The starting design was a 116-residue nanobody lying against the β-strands and adjoining loops of a cupin domain-containing protein from Aeromonas. It held on with all three CDRs and part of its framework. All structures and binding changes here were computed by a predictive model, and none was measured experimentally.

Target sequence: MSFLHRSCPQGHFTSLHCHPQAQYCYMHDGGGVITGGAASELLVAGQLCFIPAGWEHEFRVLRHSRLSLVYTPSSTSAPFGLRQVTPLLAGLFARLSELEGGPSGRPI

Starting nanobody: QVQLVESGGGLVQPGGRLRLSCAASGFTGEISTVQWYRQSPGTERELVAAIRLSTGLTDYGDSVKGRFTISRDNAKTTVYLEMNSLKPEDTATYYCSAYYRYEQYWGRGTQVTVSS

This is the structural model for those sequences.
């Protein structure tokens, strides 16, 4: 399991790709669209999107955005899409972003 | 047959307003999001507004926030882009887009020109 914090400037576009890890994408501030498979999701501040392992996706921001990305080796057979965010989970993401320094080269 | 058709573009003076429509037809299931893009010659396509049709949740690019409003009709077959306080920088071809059954669909675009 690994995590990183990303700051995406306006105009940022991560083109269609996939990776062997499952991914949670949490939007701290900003907004963007994650598109993959049969669906697209509008991700705004406070929302969490799950991307299954091996799932092709792309990401385009509407404006400057700050995200936390969590990569898990594999765990569940859950579908692409938004996940409910409790105050506890939101606090956890805020805490994780405070602990990580600097940007990573990993795509969203 | 799945189709998106934009309308409502035109020539308007700076400070003016326009309302674009994106009519969706031929979709047998629900569309999750509809997006408005714009593109000027020689530039990359810019995502300016998005709406989730099921909830009405919206978001906007920084360049248009506070001036543009995306909305939907009750039947969720038409999405609108209300454009206020228009600037010459808003001059572009405007496209609506939706993702449906593993494909991204685009309209043909409608031209918006803001000039004095």
């Amino acid at each position: 399991m690994s995590f990183l914090h990303r700051s995406c400037p306006q105009g940022h576009f991560t083109s269609l790709h996939c990776h062997p890890q499952a991914q949670y994408c949490y939007m701290h501030d900003g907004g963007g669209v994650i598109t993959g498979g049969a669906a697209s999701e509008l991700l705004v501040a406070g929302q969490l999107c799950f991307i299954p392992a091996g799932w092709e996706h792309e990401f385009r921001v509407l404006r400057h955005s700050r995200l936390s990305l969590v990569y898990t080796p594999s765990s569940t057979s859950a579908p692409f899409g938004l996940r409910q965010v409790t105050p506890l989970l939101a606090g956890l993401f805020a805490r994780l972003s405070e602990l990580e320094g600097g940007p990573s080269g990993r795509p969203i | 047959q799945v189709q998106l058709v934009e309308s409502g573009g035109g020539l308007v003076q700076p400070g003016g307003r326009l309302r674009l429509s994106c009519a969706a037809s031929g979709f047998t299931g629900e569309i999750s999001t509809v997006q408005w893009y714009r593109q000027s010659p020689g530039t990359e396509r810019e995502l300016v507004a998005a709406i989730r049709l099921s909830t009405g949740l919206t978001d906007y690019g920084d360049s248009v926030k506070g001036r543009f409003t995306i909305s939907r009709d009750n039947a969720k077959t038409t999405v609108y882009l209300e454009m206020n306080s228009l600037k010459p920088e808003d001059t572009a071809t405007y496209y609506c887009s939706a993702y449906y059954r593993y494909e991204q669909y685009w309209g043909r675009g409608t031209q918006v020109t803001v000039s004095s």

Residues are numbered sequentially along each chain, not by an antibody scheme. In CDR1, S32 and T33 hydrogen-bonded to target S40, and Q35 rested on target V33. In CDR2, A50, L57 and D59 covered a hydrophobic patch formed by target L42, V44 and L62. Binder R52 formed a salt bridge with target E41, and binder D59 did so with target R63. Framework Y37 and L47 leaned on target R60, while Y99 and Y102 of CDR3 covered target T35, G37 and A38. Every mutation below was made in the nanobody and judged against the baseline, the best design up to that point.

The first mutant, T33K+L57I+D59H+Y99L, was predicted to weaken binding greatly. The model could not place it reliably, so its new contacts were unknown. A long lysine had replaced the small threonine beside target S40, histidine had removed the negative charge facing target R63, and the aromatic ring over target T35 was gone. Any of these could have mattered, and the conservative L57I could not be judged separately.

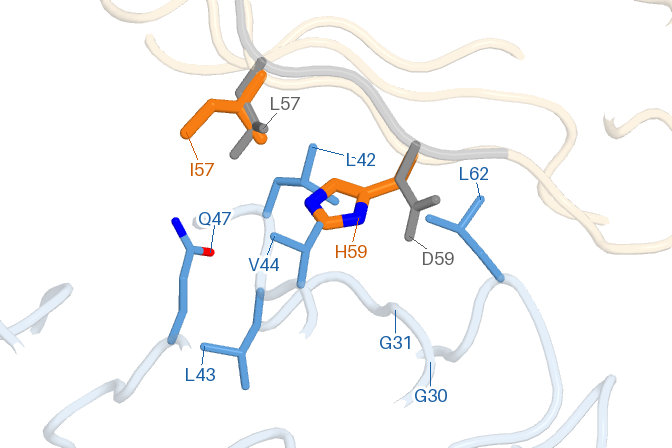
D59H and L57I laid onto the earlier design's pose near target L42, V44 and L62, with old side chains gray, new ones orange and target residues blue. Each close-up shows one of several predicted models, with close polar atoms joined by dashes; a bond that most other predictions lack is treated as absent in the text.

With G29S+E30P+L57R+Y100F, predicted binding was sharply reduced, and no dependable pose emerged. Of the original residues, only L57 had touched the target consistently, at L42 and V44. A charged arginine was a plausible misfit for that greasy surface, although losing a glycine and adding a proline could also have reshaped CDR1.

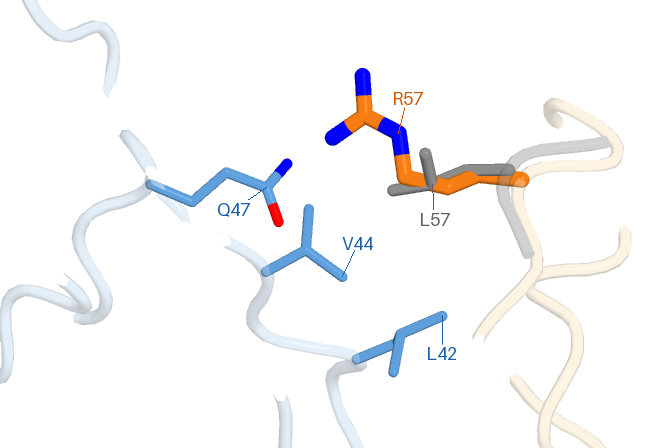
L57R beside target L42, V44 and Q47.

S32K+T33N+R52N+D59Y was expected to reduce affinity severely, and its position on the target was uncertain. It changed both residues that hydrogen-bonded to target S40 and removed the charges paired with target E41 and R63. Neutral asparagine and tyrosine can make hydrogen bonds but cannot replace salt bridges.

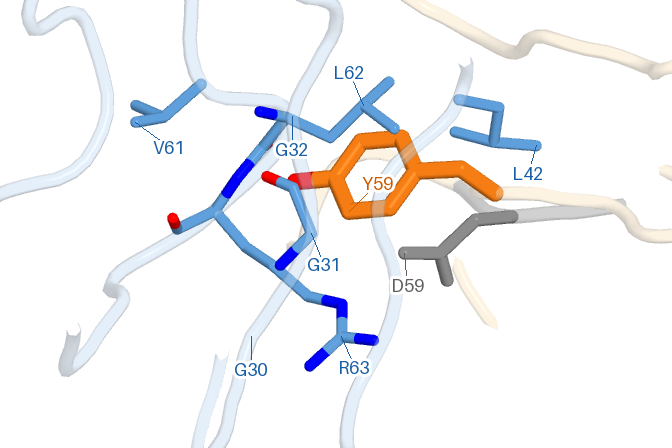
D59Y laid onto the earlier design's pose among target L42, L62 and R63.

The single mutation T58W was predicted to weaken binding. The threonine had only grazed target L42, and the much larger tryptophan merely brushed target L42 and V44. Meanwhile, binder L57 lost its packing on target L42. The added bulk apparently found no pocket to fill.

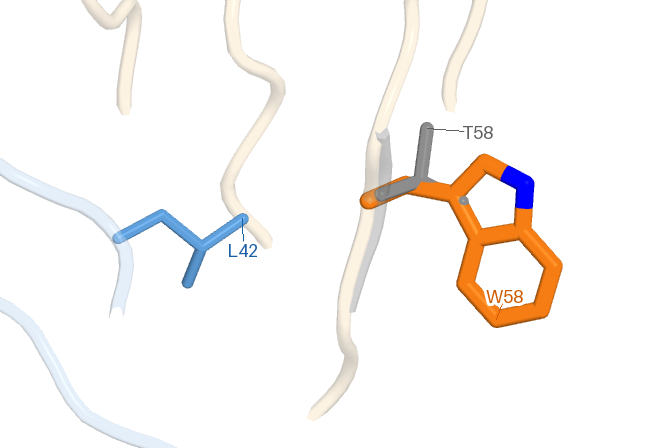
T58W next to target L42.

For A50P+L57N+T58P+Y102F, predicted binding fell steeply. No convincing complex was modelled. Binder A50 and L57 had both rested on target L42, and the mutant put a polar amide at that patch and two prolines into CDR2. Proline lacks a backbone NH and often disrupts strands, so the damage may have been structural. Y102F kept the ring that had covered target G37 and A38, but its own effect was hidden.

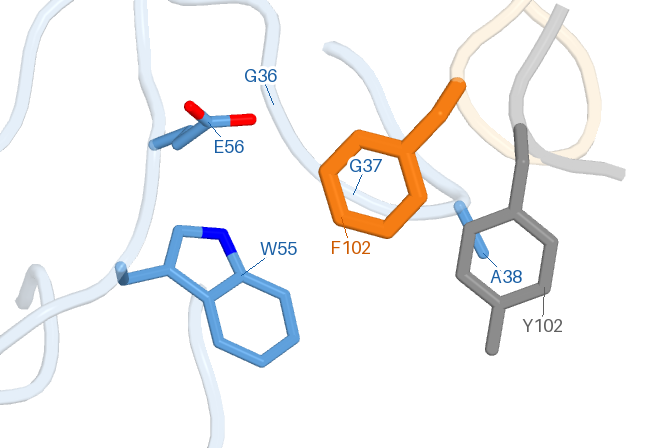
Y102F laid onto the earlier design's pose near target G37 and A38.

L57F+D59E+Y99N+R101K was also predicted to weaken binding by a large margin, leaving no trustworthy pose. D59E and R101K preserved charge. The bigger chemical changes were a bulky ring at position 57, where leucine had met target L42 and V44, and the loss of the tyrosine over target T35. These were reasonable suspects, though neither was tested alone.

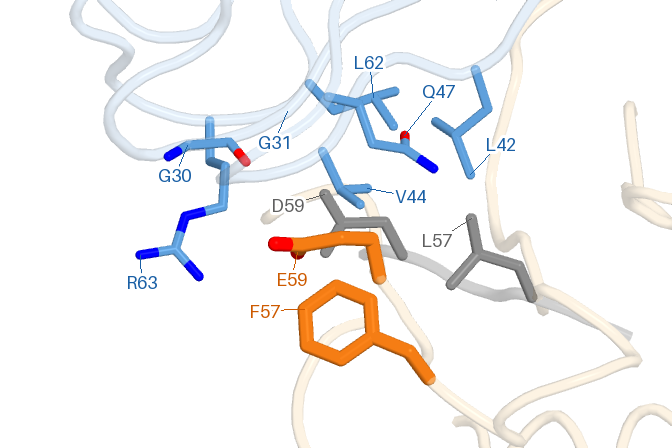
D59E and L57F near target L42, V44, L62 and R63.

R101H was expected to reduce affinity. Arginine and histidine each made only glancing contact with target A38, yet the backbone of distant binder Y60 lost its hydrogen bond to target R63. The local contacts did not explain the result.

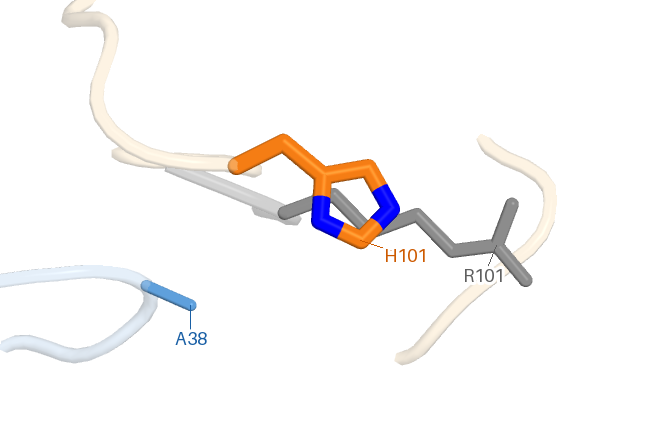
R101H beside target A38.

Predicted binding was greatly reduced by R101L+Y102S, which could not be placed with confidence. Binder R101 had been marginal to the interface, whereas Y102 had lain over target G37 and A38. Glycine and alanine leave a shallow surface that suits a flat ring, and serine was probably too small to cover it. The loss of the arginine may have contributed too.

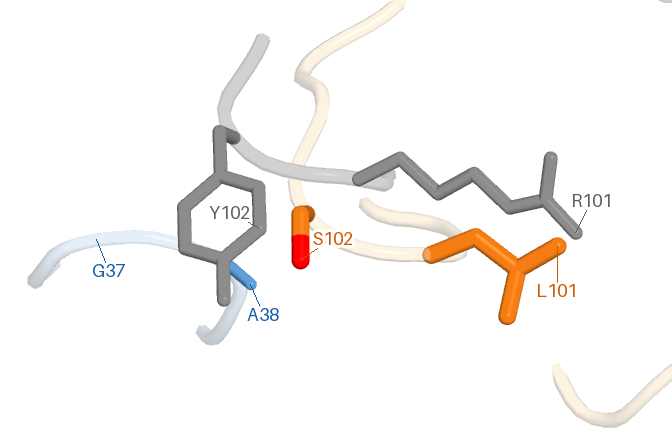
Y102S and R101L near target G37 and A38.

T58A+Y100W was predicted to strengthen binding, and it became the new baseline. Alanine skimmed target L42 as threonine had, and tryptophan just reached target A38, where the tyrosine had made no lasting contact. Binder L57 lost its packing on target L42, just as with T58W, so that loss was not in itself decisive. These small contact changes did not account for the gain, and neither mutation could be credited alone.

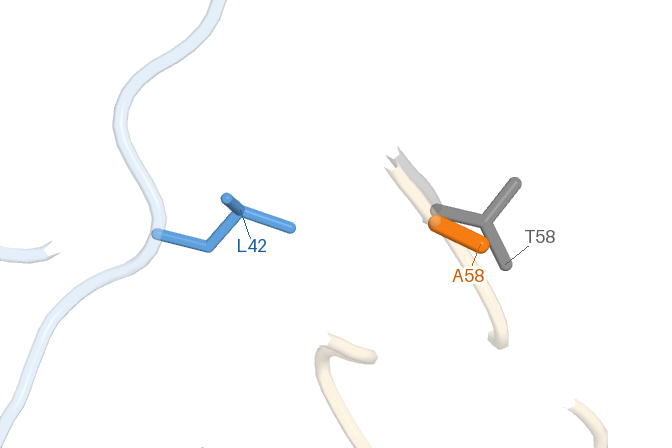
T58A next to target L42.

On this baseline, S32D+D59L was expected to reduce affinity drastically, and no reliable pose was found. Binder S32 had hydrogen-bonded to the backbone of target S40, and an aspartate there would have brought negative charge near target E41. Leucine at position 59 might have suited the hydrophobic patch, but it could not pair with target R63.

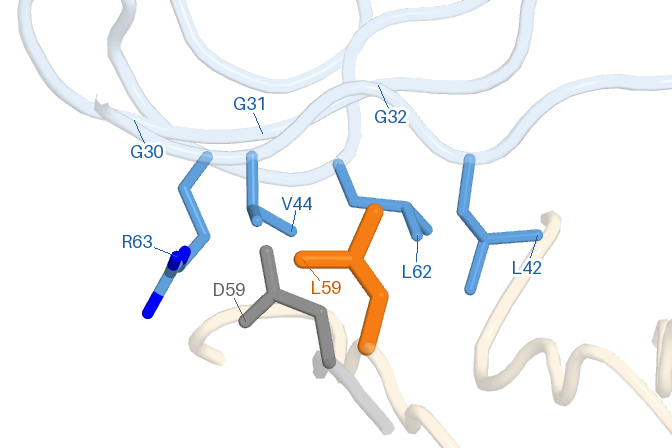
D59L among target L42, V44, L62 and R63.

T33S was predicted to weaken binding. Serine kept the threonine's hydrogen bond to the backbone of target S40 and added one to its side chain, but binder A50 lost its packing on target L42. Because serine is threonine minus a methyl group, this suggested that nonpolar bulk was worth more here than extra hydrogen bonding.

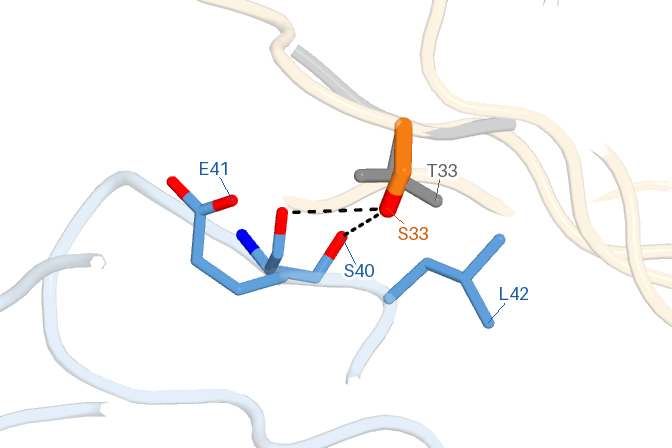
T33S beside target S40, E41 and L42.

Q35Y alone caused a large drop in predicted binding. The glutamine had rested against target V33, and with tyrosine the model no longer settled on a pose. A rigid aromatic ring was probably too large for this spot between the two proteins.

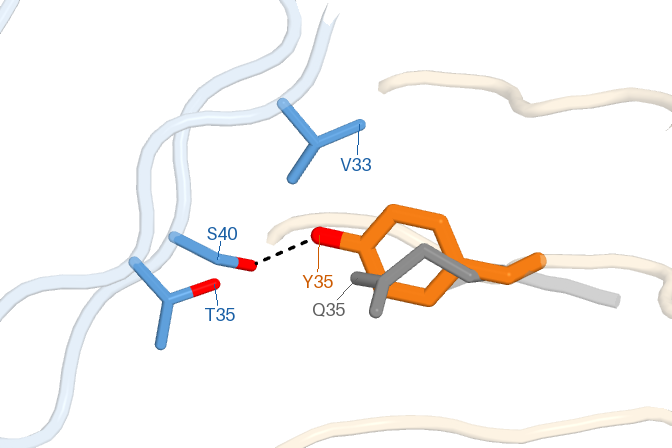
Q35Y near target V33, T35 and S40.

With T33V, predicted binding was improved, and the mutation was carried forward. Valine has nearly the shape of threonine, with a methyl in place of the hydroxyl. The hydrogen bond to the backbone of target S40 gave way to packing on target E41 and L42, while binder S32 gained a hydrogen bond to target S40. As with the serine mutant, the inference was that position 33 preferred nonpolar contact.

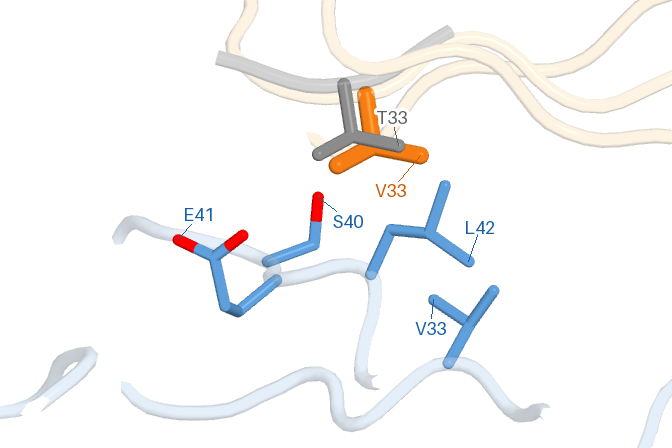
T33V beside target S40, E41 and L42.

T55S+L57I+D59E+E103R was expected to enhance affinity, and all four mutations entered the baseline. Isoleucine packed on target V44 as leucine had. The longer glutamate kept the salt bridge to target R63 and the contact with target L62, and it now packed on R63 instead of target L42 and V44. Positions 55 and 103 made no steady contact before or after.

Elsewhere, binder E46 gained a hydrogen bond to target Q10, binder D62 gained one to the backbone of target H64, and binder A50 reached target L62. Binder S32 gave up its newly gained bond to target S40. The gain could not be assigned to any one mutation. L57I and D59E had each appeared in a mutant that fared badly, a reminder that a poor combination does not condemn all its parts.

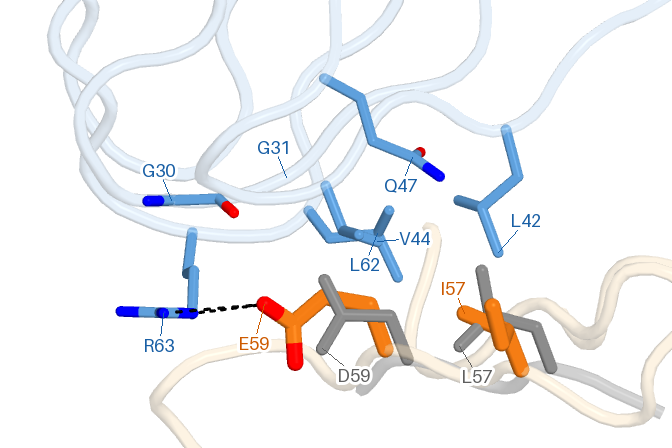
D59E and L57I near target V44, L62 and R63.

I51L left predicted binding essentially unchanged and was not kept. Both isomers only grazed target L42, so the branching of this side chain seemed to matter little. Binder Y37 lost a hydrogen bond to target R60 at no evident cost.

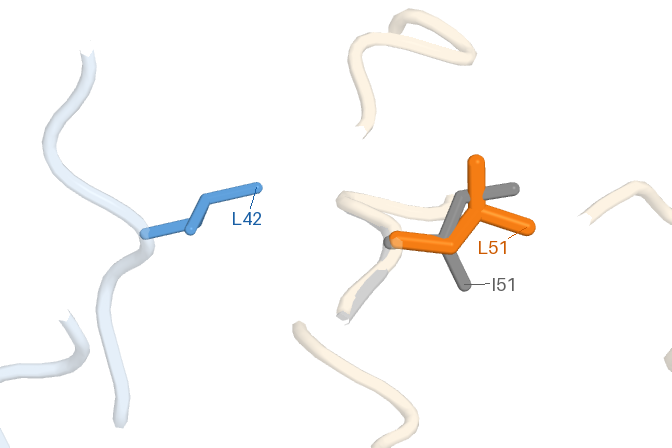
I51L next to target L42.

The reversion V33T was predicted to weaken binding, so the binder kept its valine. Threonine recovered the hydrogen bond to the backbone of target S40 but gave up the packing on target E41 and L42. Also lost were the salt bridge from binder R52 to target E41, the packing of binder A50 on target L62 and the hydrogen bond from binder Y37 to target R60. Valine had thus beaten threonine in two backgrounds.

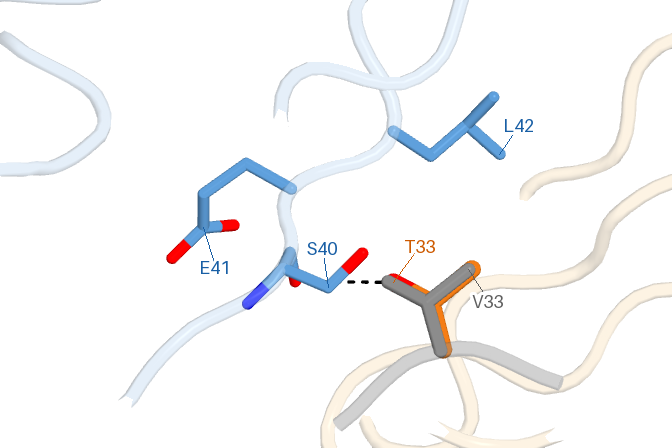
V33T beside target S40, E41 and L42.

S32D+A50G+R52L+Q104V was expected to reduce affinity substantially, and the model gave it no credible placement. Leucine could not reproduce binder R52's salt bridge to target E41 or its hydrogen bond to target Q47. Glycine removed the methyl that had touched target L42 and L62, and S32D again altered a partner of target S40. Binder Q104 had only brushed target T35. The individual costs could not be separated.

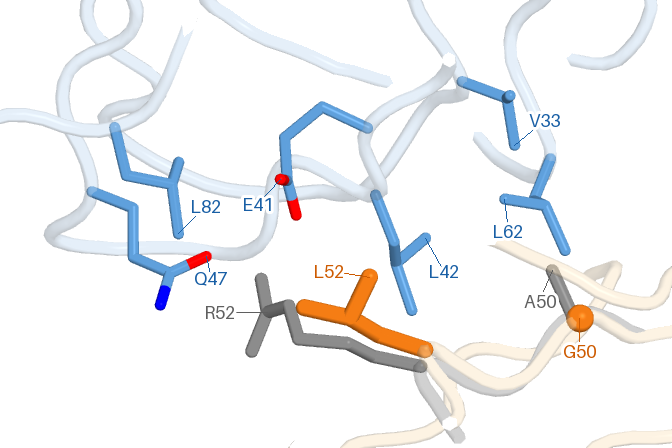
R52L and A50G laid onto the earlier design's pose near target E41, L42, Q47 and L62.

The best design overall was therefore T33V+T55S+L57I+T58A+D59E+Y100W+E103R. It had a confidently modelled interface, and its predicted binding was far stronger than that of the starting nanobody.

Final nanobody: QVQLVESGGGLVQPGGRLRLSCAASGFTGEISVVQWYRQSPGTERELVAAIRLSSGIAEYGDSVKGRFTISRDNAKTTVYLEMNSLKPEDTATYYCSAYWRYRQYWGRGTQVTVSS

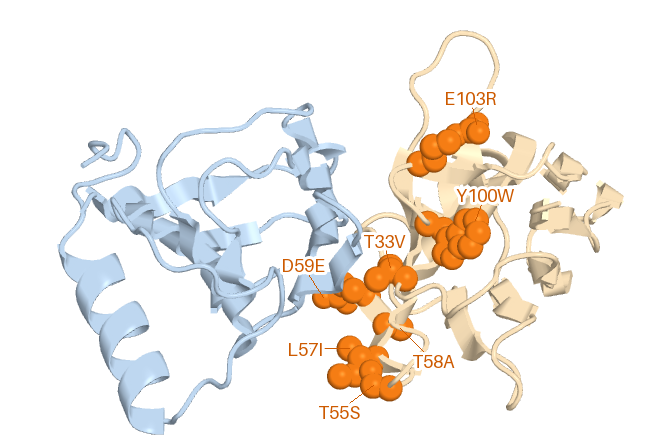
The whole final complex, with the target pale blue, the binder pale orange and the side chains that differ from the start as orange spheres.

Taken together, the predictions favored compact nonpolar side chains over target L42, V44 and L62: valine at binder position 33, alanine at 50, and isoleucine or leucine at 57. The valine had the clearest support. Around that patch, the favored designs kept complementary charges, with binder R52 facing target E41 and an acid at binder position 59 facing target R63. They also kept binder S32 on the backbone of target S40, binder Q35 on target V33, and tyrosines at binder positions 99 and 102 over target T35 to S40. Framework Y37 and L47 covered target R60, while framework E46 and D62 reached target Q10 and H64.

The predictions disfavored large aromatics at binder positions 35 and 58, hydroxyl side chains at 33 and histidine at 101. Mutants that removed either salt bridge or a CDR3 tyrosine at the interface, introduced prolines, or put a charge at 32 or a polar residue at 57 all fared badly. Those changes were only ever tested in combination, so the case for avoiding each one was less certain.